How can a small helical protein hold on to a patch of helices that is greasy in the middle and polar around the edges? The target is a bacterial tRNA methyltransferase, or one domain of it. The patch centres on target residues Pro19, Leu22, Leu23, Leu26 and Met63, which call for nonpolar partners. Around them lie Ser20, Asn30, Thr55, Ser59 and Asn62, which can hydrogen-bond, and two charged residues, Arg27 and Glu58. A binder has to cover the greasy part without leaving the polar groups unsatisfied.

Target sequence: MTSAAVDTIEYDIRGQICPSTLLIALREINSHAPALRNGAVALLFLTTNRASTHTIPESAHNMGFYAEVTQHDGYYAIKVSGND

The starting design is an 84-residue helical minibinder that faces the patch with its helices 2 and 3. Every structure here, and every gain, loss or neutral result, is a computed estimate, not a laboratory measurement.

Starting binder sequence: SELYELMRRLARKDSVLAEILEEIRKAIERKDAKMIEEAGEALLLYVEAIVRNGGSSDDTEELKKLAAEFLKELEEYVEEIKKQ

A model of the two together, with the target as the first chain:
């Protein structure tokens, strides 16, 4: 059995004020939950909101997923993927 | 009021819930029916997901019941706003 390559879906929400970055992330995680669980996709959220680097990973973890934060110049990348 | 009491009880369950409920509180202050509905949907989706991930327990059953009561009250409030 071979697994498919992971497709990463990017959401550039830098500068987004409304709806909040948390609400956007929750909607997209839920929308893609089956594909996240089976490892077919990962979600990548680009944000300038420091609070999101705590709240989005915590919500993903509570929902049964893995989350990783990478800091770049001037923004954060938050990657949500299937439970490792 | 009953709405705010339910919000307070839900916010104590989980820090992500507290953040979603803060977004709902802000939307209520602005009487922004669209944002109330969007944040309420995010609350529902998040609760359903963590219940699914957490399995059956007294804590998850209480959370489901409390969230359902809150969302019912929230829907009634939104319908009142839309009548104005």
């Amino acid at each position: 059995m071979t697994s498919a390559a992971v497709d990463t879906i990017e959401y550039d929400i830098r500068g987004q004020i409304c709806p909040s970055t948390l609400l956007i992330a929750l909607r997209e995680i839920n929308s893609h939950a089956p594909a996240l669980r089976n490892g077919a996709v990962a979600l990548l959220f680009l944000t300038t909101n420091r609070a999101s680097t705590h709240t989005i990973p915590e919500s993903a973890h509570n929902m049964g997923f893995y989350a990783e934060v990478t800091q770049h110049d001037g923004y954060y990348a938050i990657k949500v993927s299937g439970n490792d | 009021s009953e709405l705010y009491e339910l919000m307070r009880r839900l916010a104590r369950k989980d820090s992500v819930l507290a953040e979603i409920l803060e977004e709902i509180r802000k939307a209520i202050e602005r009487k922004d029916a669209k944002m109330i509905e969007e944040a309420g949907e995010a609350l529902l989706l998040y609760v359903e997901a963590i219940v699914r991930n957490g399995g059956s327990s007294d804590d998850t059953e209480e959370l489901k019941k409390l969230a359902a009561e809150f969302l019912k009250e929230l829907e009634e409030y939104v319908e009142e706003i839309k009548k104005q």

Each step below mutates the baseline, meaning the best design so far. A mutated design replaces the baseline only if it is predicted to bind better.

Step 1. On helix 3 of the binder, Tyr46 touches target Ser59, Asn62 and Met63 and hydrogen-bonds to Asn62, while Ala49 sits against Met63. What do Tyr46Ile and Ala49Trp do together?

Prediction: the pair is predicted to impair binding severely, and the baseline stays. The binder takes up a different pose, in which Ile46 only grazes Pro19 and Trp49 rests on it. A likely reason is that isoleucine cannot replace tyrosine's hydrogen bond, though the bulky tryptophan may share the blame.

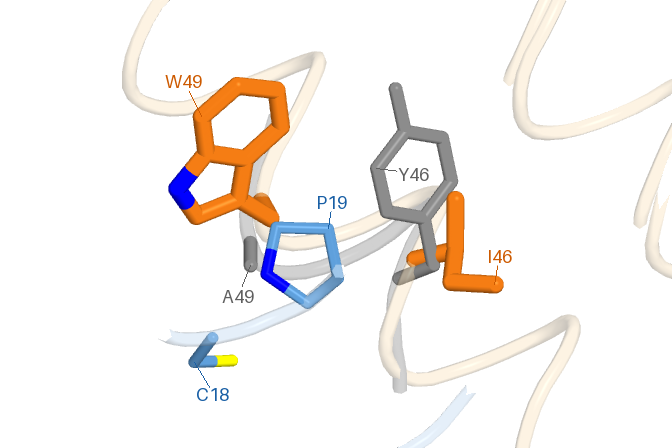
Close-up of Tyr46Ile and Ala49Trp, with old side chains gray, new ones orange and target Cys18 and Pro19 blue; the old binder is laid onto the new pose. Dashes in these pictures mark polar contacts in a single prediction; only those that persist from model to model count as bonds in the text.

Step 2. Ile36 on helix 3 and Glu80 on helix 4 have no steady contact with the target. Do Ile36Leu and Glu80Ala matter?

Prediction: this design is more likely to bind, by the model, and becomes the new baseline. Neither new side chain touches the target, but other binder residues shift: Ile20 moves from Leu26 to Leu22, Glu23 gains Cys18, and Glu38 gains a hydrogen bond to Ser20. The effect is presumably indirect, and the contacts do not show which mutation causes it.

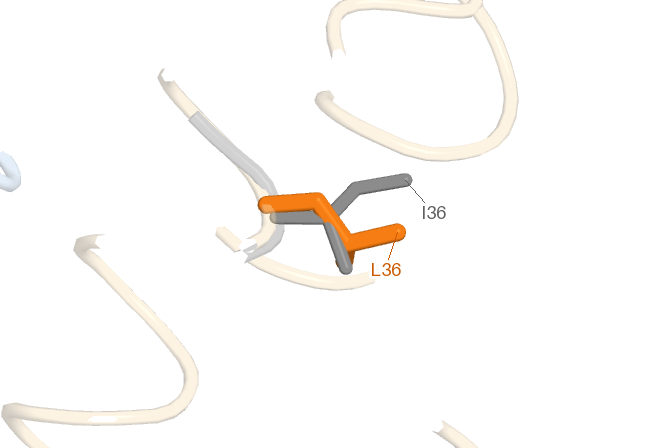
Close-up of Ile36Leu, with the old binder laid onto the new pose and no target residue near enough to be drawn.

Step 3. Asp14, in a loop, brushes target Asn62; Leu45, on helix 3, covers Leu26 and Arg27. What follows from Asp14Ser with Leu45Met?

Prediction: the double mutant is predicted to bind far more weakly, so the baseline is kept. The pose shifts, Ser14 brushes Glu58 instead, and Met45 contacts Asn30 rather than Leu26 and Arg27. The lost leucine-to-leucine contact may contribute, but the two mutations cannot be separated.

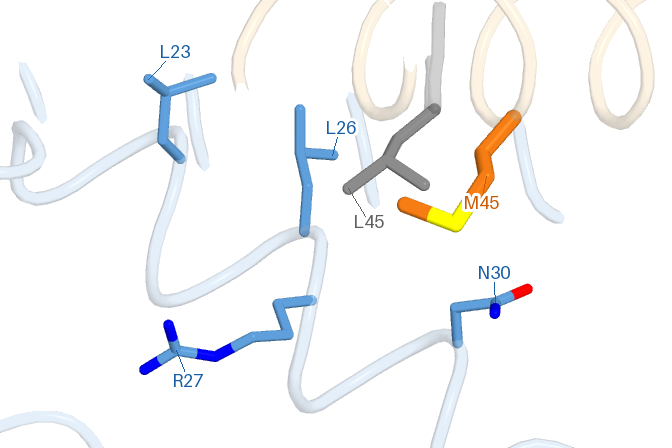
Close-up of Leu45Met beside target Leu23, Leu26, Arg27 and Asn30.

Step 4. At the start of helix 2, Ser15 hydrogen-bonds to target Glu58 and Val16 packs against it. Could two positive charges, Ser15Arg and Val16Arg, do better beside that acid?

Prediction: no, the change is predicted to be highly damaging, and the baseline is unchanged. The model finds no reliable placement for the binder, so no new contacts can be read. Opposite charge alone is evidently not enough here; two long side chains may be too bulky for the space that serine and valine fill.

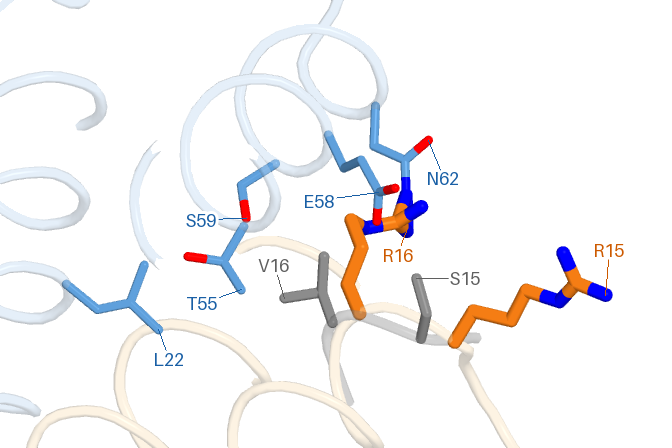
Close-up of Ser15Arg and Val16Arg near target Leu22, Thr55, Glu58, Ser59 and Asn62.

Step 5. Ile50 on helix 3 packs on target Asn62, and Asp58 on helix 4 touches nothing on the target. What do Ile50Val and Asp58Ser do?

Prediction: the variant is less likely to bind, by the model, and is not carried forward. Val50 now hardly reaches Asn62, and Glu19 loses its packing on Thr55. Valine is smaller than isoleucine, which plausibly explains the thinner contact.

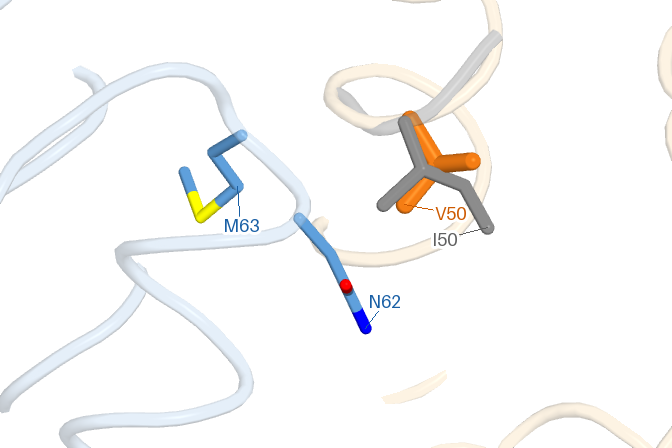
Close-up of Ile50Val with target Asn62 and Met63.

Step 6. Asn53 on helix 3 uses its side chain to hydrogen-bond to the backbone of target Asn62, and it also packs on Met63. Ile28 on helix 2 has no steady target contact. How do Ile28Val and Asn53Ala fare?

Prediction: binding is predicted to be much worse, and the baseline stands. Ala53 still packs on Met63, but the hydrogen bond is gone, as alanine has no polar group to make it. Glu23 also loses Pro19, and Leu45 loses Arg27.

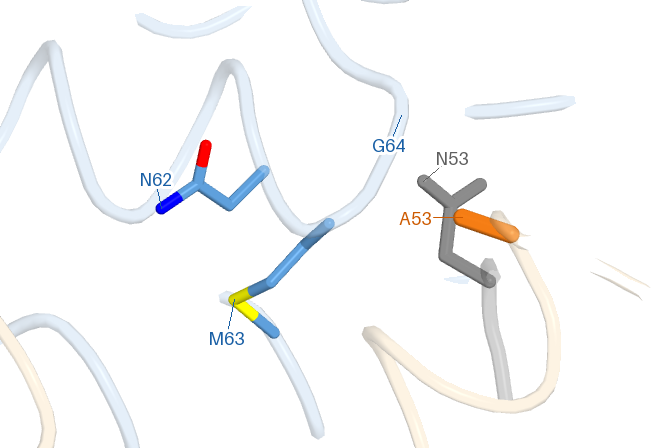
Close-up of Asn53Ala with target Asn62, Met63 and Gly64.

Step 7. Glu38 on helix 3 hydrogen-bonds to target Ser20 and packs on Leu23; Ala49 lies against Met63. What happens with Glu38Asp and Ala49Arg?

Prediction: the pair is predicted to be strongly damaging, and the baseline remains. No trustworthy pose emerges. Aspartate keeps the charge but is shorter, and arginine puts a large charged group where a small nonpolar one faced Met63; either could be at fault.

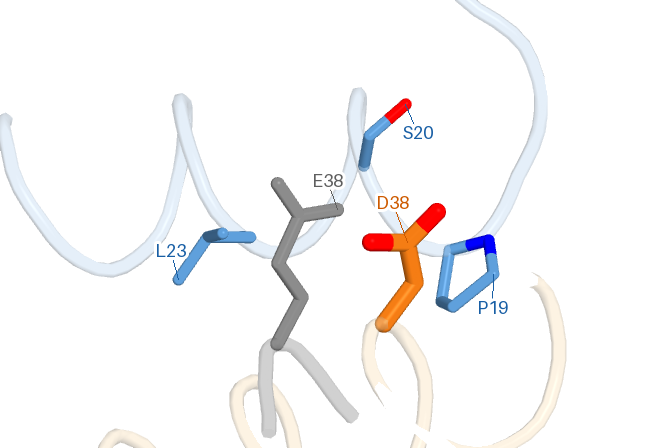
Close-up of Glu38Asp with target Pro19, Ser20 and Leu23.

Step 8. Glu41, one helical turn after Glu38, packs on target Leu23 and forms a salt bridge with Arg27. What do Glu38Arg and Glu41Ala change?

Prediction: the model expects far weaker binding, and the baseline holds. Arg38 makes only slight contact with Pro19, Ser20 and Leu23, without the hydrogen bond to Ser20. Ala41 keeps Leu23 but, having no charge, cannot pair with Arg27.

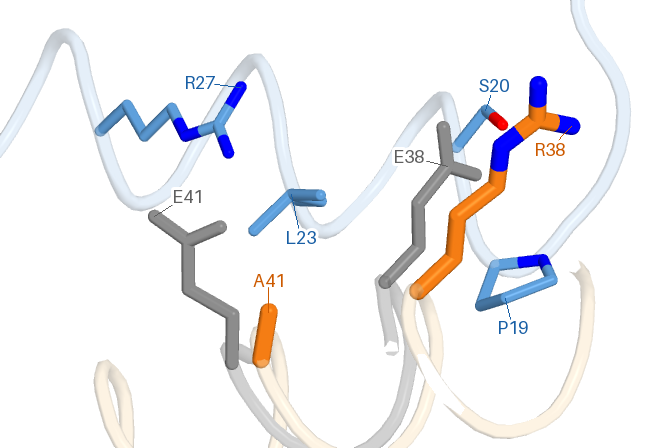
Close-up of Glu38Arg and Glu41Ala with target Pro19, Ser20, Leu23 and Arg27.

Step 9. Can smaller or charged polar groups stand in at two hydrogen-bonding positions, with Glu38Ser and Asn53Asp?

Prediction: the double mutant is predicted to bind far worse than the baseline, which is retained. Ser38 has no steady contact with the target, and Asp53 merely skims Asn62, Met63 and Gly64. Serine is probably too short to reach, and aspartate does not recover the hydrogen bond that asparagine makes.

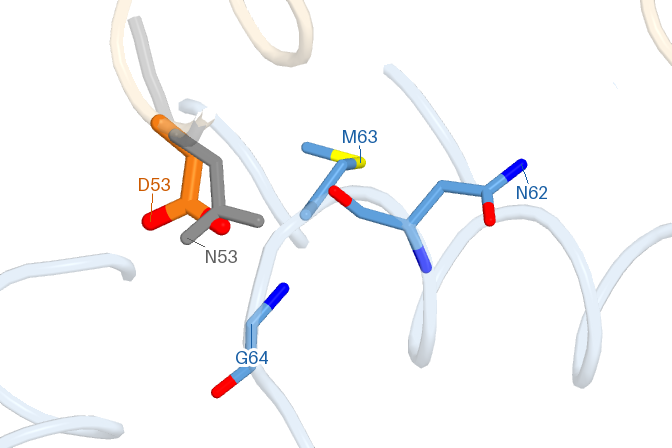
Close-up of Asn53Asp with target Asn62, Met63 and Gly64.

Step 10. Ala42 on helix 3 packs on target Leu23. Tyr46 now touches Leu26, Ser59 and Asn62, still with its hydrogen bond to Asn62. What if both become acidic, Ala42Glu and Tyr46Glu?

Prediction: this is predicted to impair binding greatly, so the baseline is untouched. The model reaches no dependable pose. Placing charge against leucines is a likely cause, though either glutamate could be responsible.

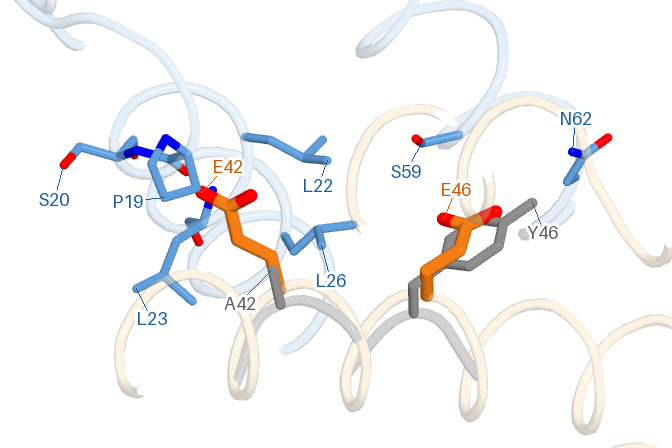
Close-up of Ala42Glu and Tyr46Glu, laid onto the earlier design's pose, near target Pro19, Ser20, Leu22, Leu23, Leu26, Ser59 and Asn62.

Step 11. Tyr46Glu returns with a different partner, Ala39Val, at a helix 3 position that packs on target Pro19. Is the result different?

Prediction: it is not; the variant is predicted to bind much more weakly, and the baseline continues. Again the placement is unreliable. Glutamate lacks tyrosine's aromatic ring, which fits both results at position 46, but the valine's own effect stays hidden.

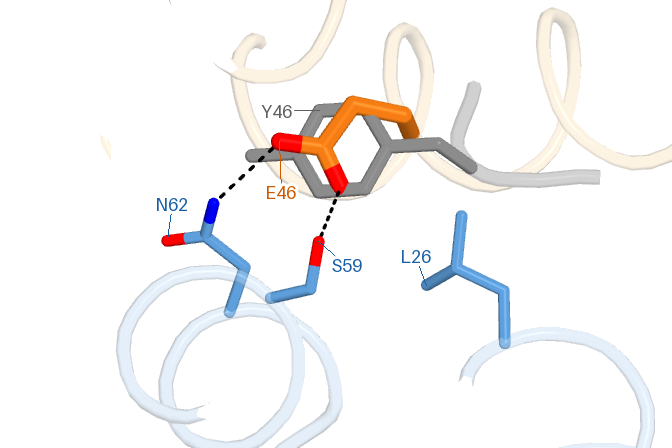
Close-up of Tyr46Glu with target Leu26, Ser59 and Asn62.

Step 12. Glu19 on helix 2 hydrogen-bonds to target Thr55, and Val16 packs on Glu58. What do Val16Leu and Glu19Ala do?

Prediction: the mutations are together predicted to be very damaging, and the baseline is kept. Leu16 leaves Glu58 for Thr55 and Ser59, Ala19 has no steady contact, and Asp14 comes close to Glu58, where like charges should repel. The larger leucine may disturb this edge, but the loss of Glu19 is not ruled out.

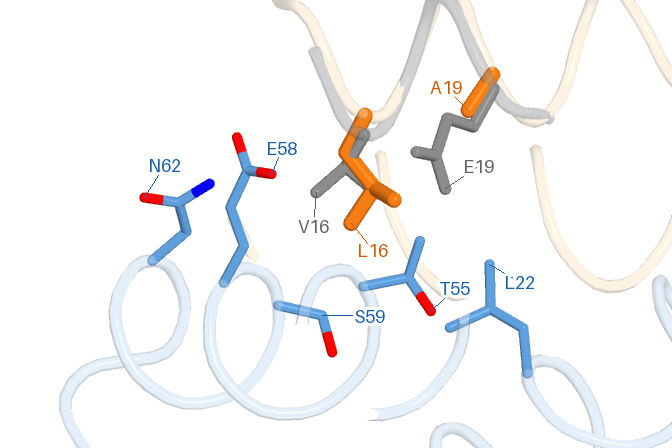
Close-up of Val16Leu and Glu19Ala with target Leu22, Thr55, Glu58, Ser59 and Asn62.

Step 13. Could acids at the end of helix 3, Ala49Glu and Asn53Glu, exploit a nearby target arginine, Arg37?

Prediction: by the model, the design is much less likely to bind, and the baseline survives. Glu49 does form a salt bridge with Arg37 and keeps Met63, but Glu53 loses the hydrogen bond to Asn62 and packs on Gly64. Met35 also loses Pro19. One new salt bridge apparently does not repay these losses.

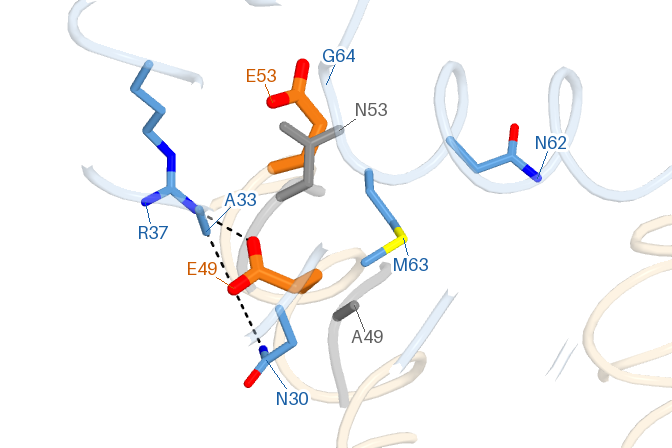
Close-up of Ala49Glu and Asn53Glu with target Asn30, Ala33, Arg37, Asn62, Met63 and Gly64.

Step 14. What happens when Asp14Ser is joined by Glu41Asp, which keeps the negative charge on a shorter side chain?

Prediction: binding is predicted to be far weaker, and the baseline stays in place. The pose shifts, and Asp41 loses both Leu23 and the salt bridge with Arg27. The shorter acid may not reach, although Asp14Ser could also drive the shift.

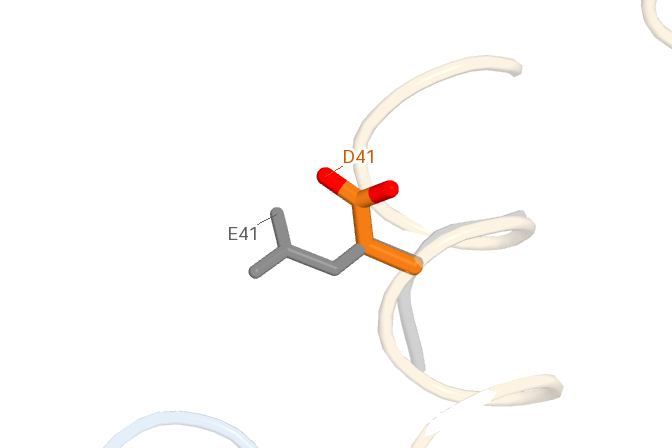
Close-up of Glu41Asp, with the old binder laid onto the new pose and no target residue near enough to be drawn.

Step 15. And when Asp14Ser is paired with Ile50Val?

Prediction: the combination is predicted to be severely damaging, and the baseline is not replaced. Val50 still packs on Asn62, but the pose shifts and Glu23 loses both Cys18 and Pro19. The contacts do not say why; Ser14 itself has no steady contact.

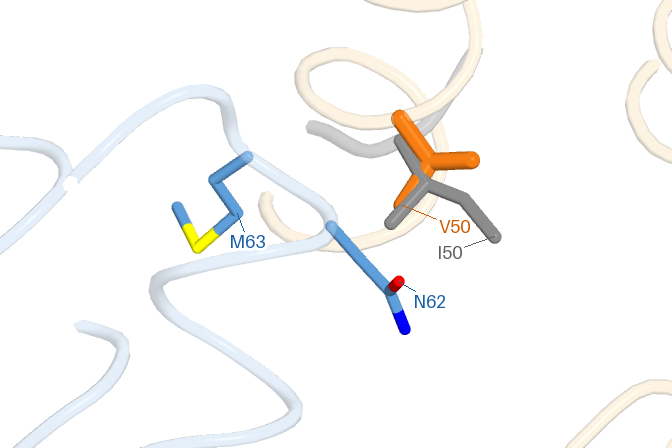
Close-up of Ile50Val with target Asn62 and Met63.

Step 16. Now Glu19 and Ala49 are both trimmed: Glu19Ala and Ala49Gly. Is losing side chain costly here?

Prediction: the trimmed design is predicted to bind more tightly and becomes the baseline. Ala19 gives up the hydrogen bond to Thr55, and Gly49 touches Asn30 and Met63 only lightly. Meanwhile the backbone of Leu45 gains a hydrogen bond to Asn30. Smaller residues may allow a closer fit, but the share of each mutation is unknown.

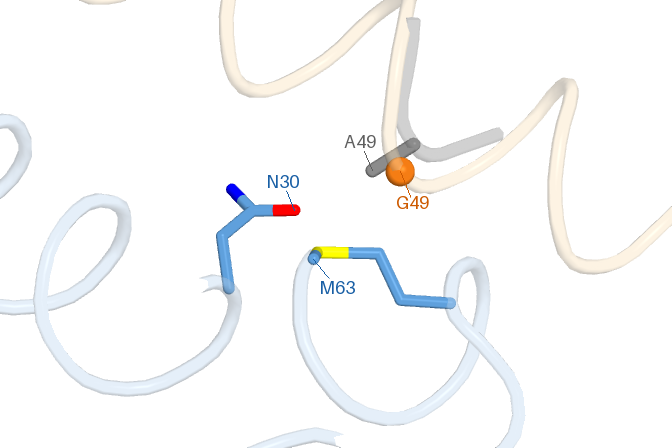
Close-up of Ala49Gly with target Asn30 and Met63.

Step 17. Glu23 on helix 2 packs on target Cys18 and Pro19; Leu44 on helix 3 has no steady contact. What do Glu23Asp and Leu44Arg do?

Prediction: the variant is predicted to bind worse, and the baseline is retained. Asp23 only grazes Cys18 and Pro19, as its shorter side chain would suggest. Glu41 also loses its salt bridge with Arg27, and Tyr46 its packing on Asn62.

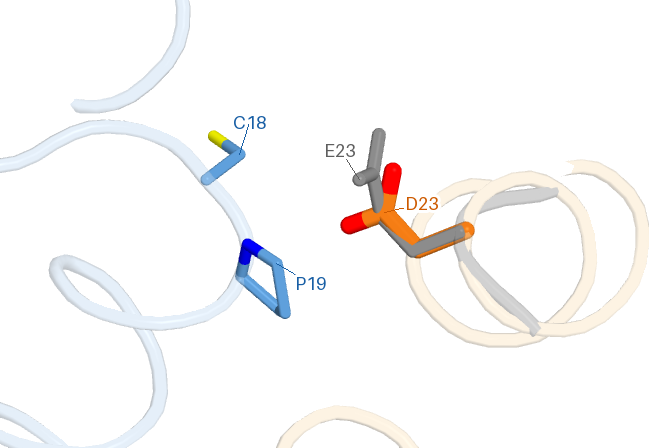
Close-up of Glu23Asp with target Cys18 and Pro19.

Step 18. Ile20 on helix 2 packs on target Leu22. Can Ile20Phe cover more, alongside Leu45Asp?

Prediction: it covers more, yet the double mutant is predicted to bind far more weakly and is dropped. Phe20 touches Leu22, Leu23 and Leu26. Asp45 keeps Arg27 and Asn30 but loses Leu26, and Glu38 loses both Ser20 and Leu23. Swapping a nonpolar leucine for a charged residue is a plausible cause, with phenylalanine's part unresolved.

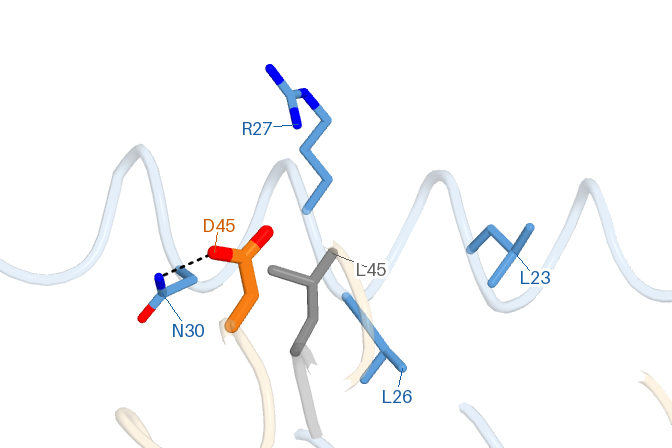
Close-up of Leu45Asp with target Leu23, Leu26, Arg27 and Asn30.

Step 19. Glu23Asp comes back with Lys82Arg, a helix 4 mutation away from the target. Does the new partner change the answer?

Prediction: the pair is again predicted to impair binding, and the baseline stands. Asp23 keeps Pro19 but loses Cys18, while Ser15 loses its hydrogen bond to Glu58 and Tyr46 its packing on Asn62. The shorter acid is the shared element in both results, so it is the likelier cause.

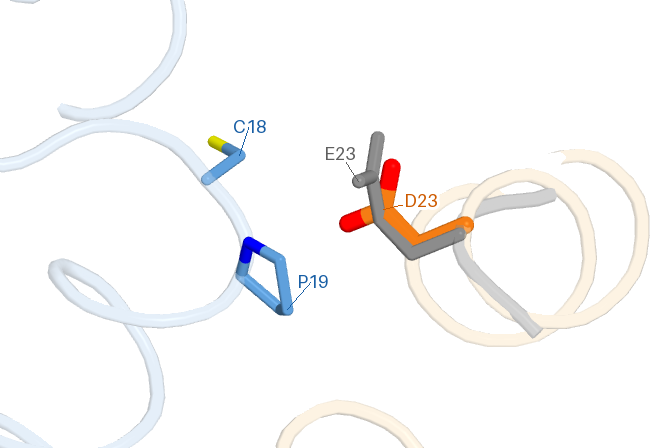
Close-up of Glu23Asp with target Cys18 and Pro19.

The best design is therefore the one from step 16, carrying Ile36Leu, Glu80Ala, Glu19Ala and Ala49Gly. It is predicted to bind far better than the starting design, with a confidently modelled interface.

Final binder sequence: SELYELMRRLARKDSVLAAILEEIRKAIERKDAKMLEEAGEALLLYVEGIVRNGGSSDDTEELKKLAAEFLKELEEYVEAIKKQ

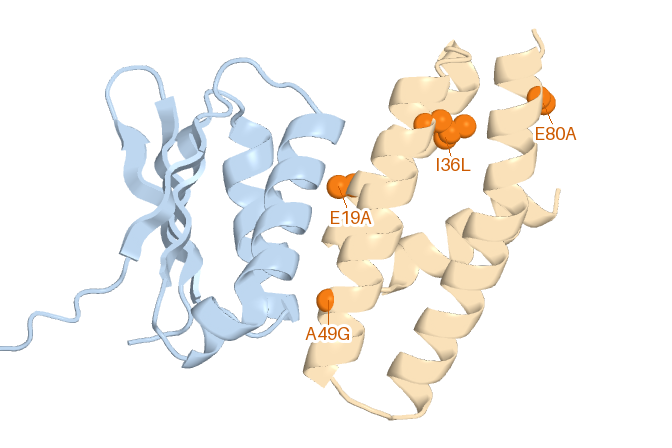
The whole final complex, target pale blue and binder pale orange, with the side chains that differ from the start as orange spheres.

What does this target want from a binder? The predictions favor a nonpolar core on helices 2 and 3: Ile20, Leu45 and Ile50 facing target Leu22, Leu26 and Asn62, with small Ala39 and Ala42 against Pro19 and Leu23. They favor Tyr46, which combines an aromatic ring with a hydrogen bond to Asn62; neither isoleucine nor glutamate serves in its place. They favor full-length glutamates at 23, 38 and 41, where every shorter or different residue tried comes out worse, and asparagine at 53, where alanine, aspartate and glutamate all do. Ser15 and Val16 suit the edge near Glu58 better than a pair of arginines.

Position 49 seems to want very little side chain: glycine appears in a better design, while tryptophan, arginine and glutamate appear only in much worse ones. Glu19 looks dispensable when Ala49Gly accompanies its loss. Asp14 is best left alone, though its three failures as serine all come with partners and lack a clear explanation. What to avoid is charge against the leucines, bulk at position 49, and shortened acids. Because the mutations were tested in pairs, each of these lessons is a strong hint rather than a proof.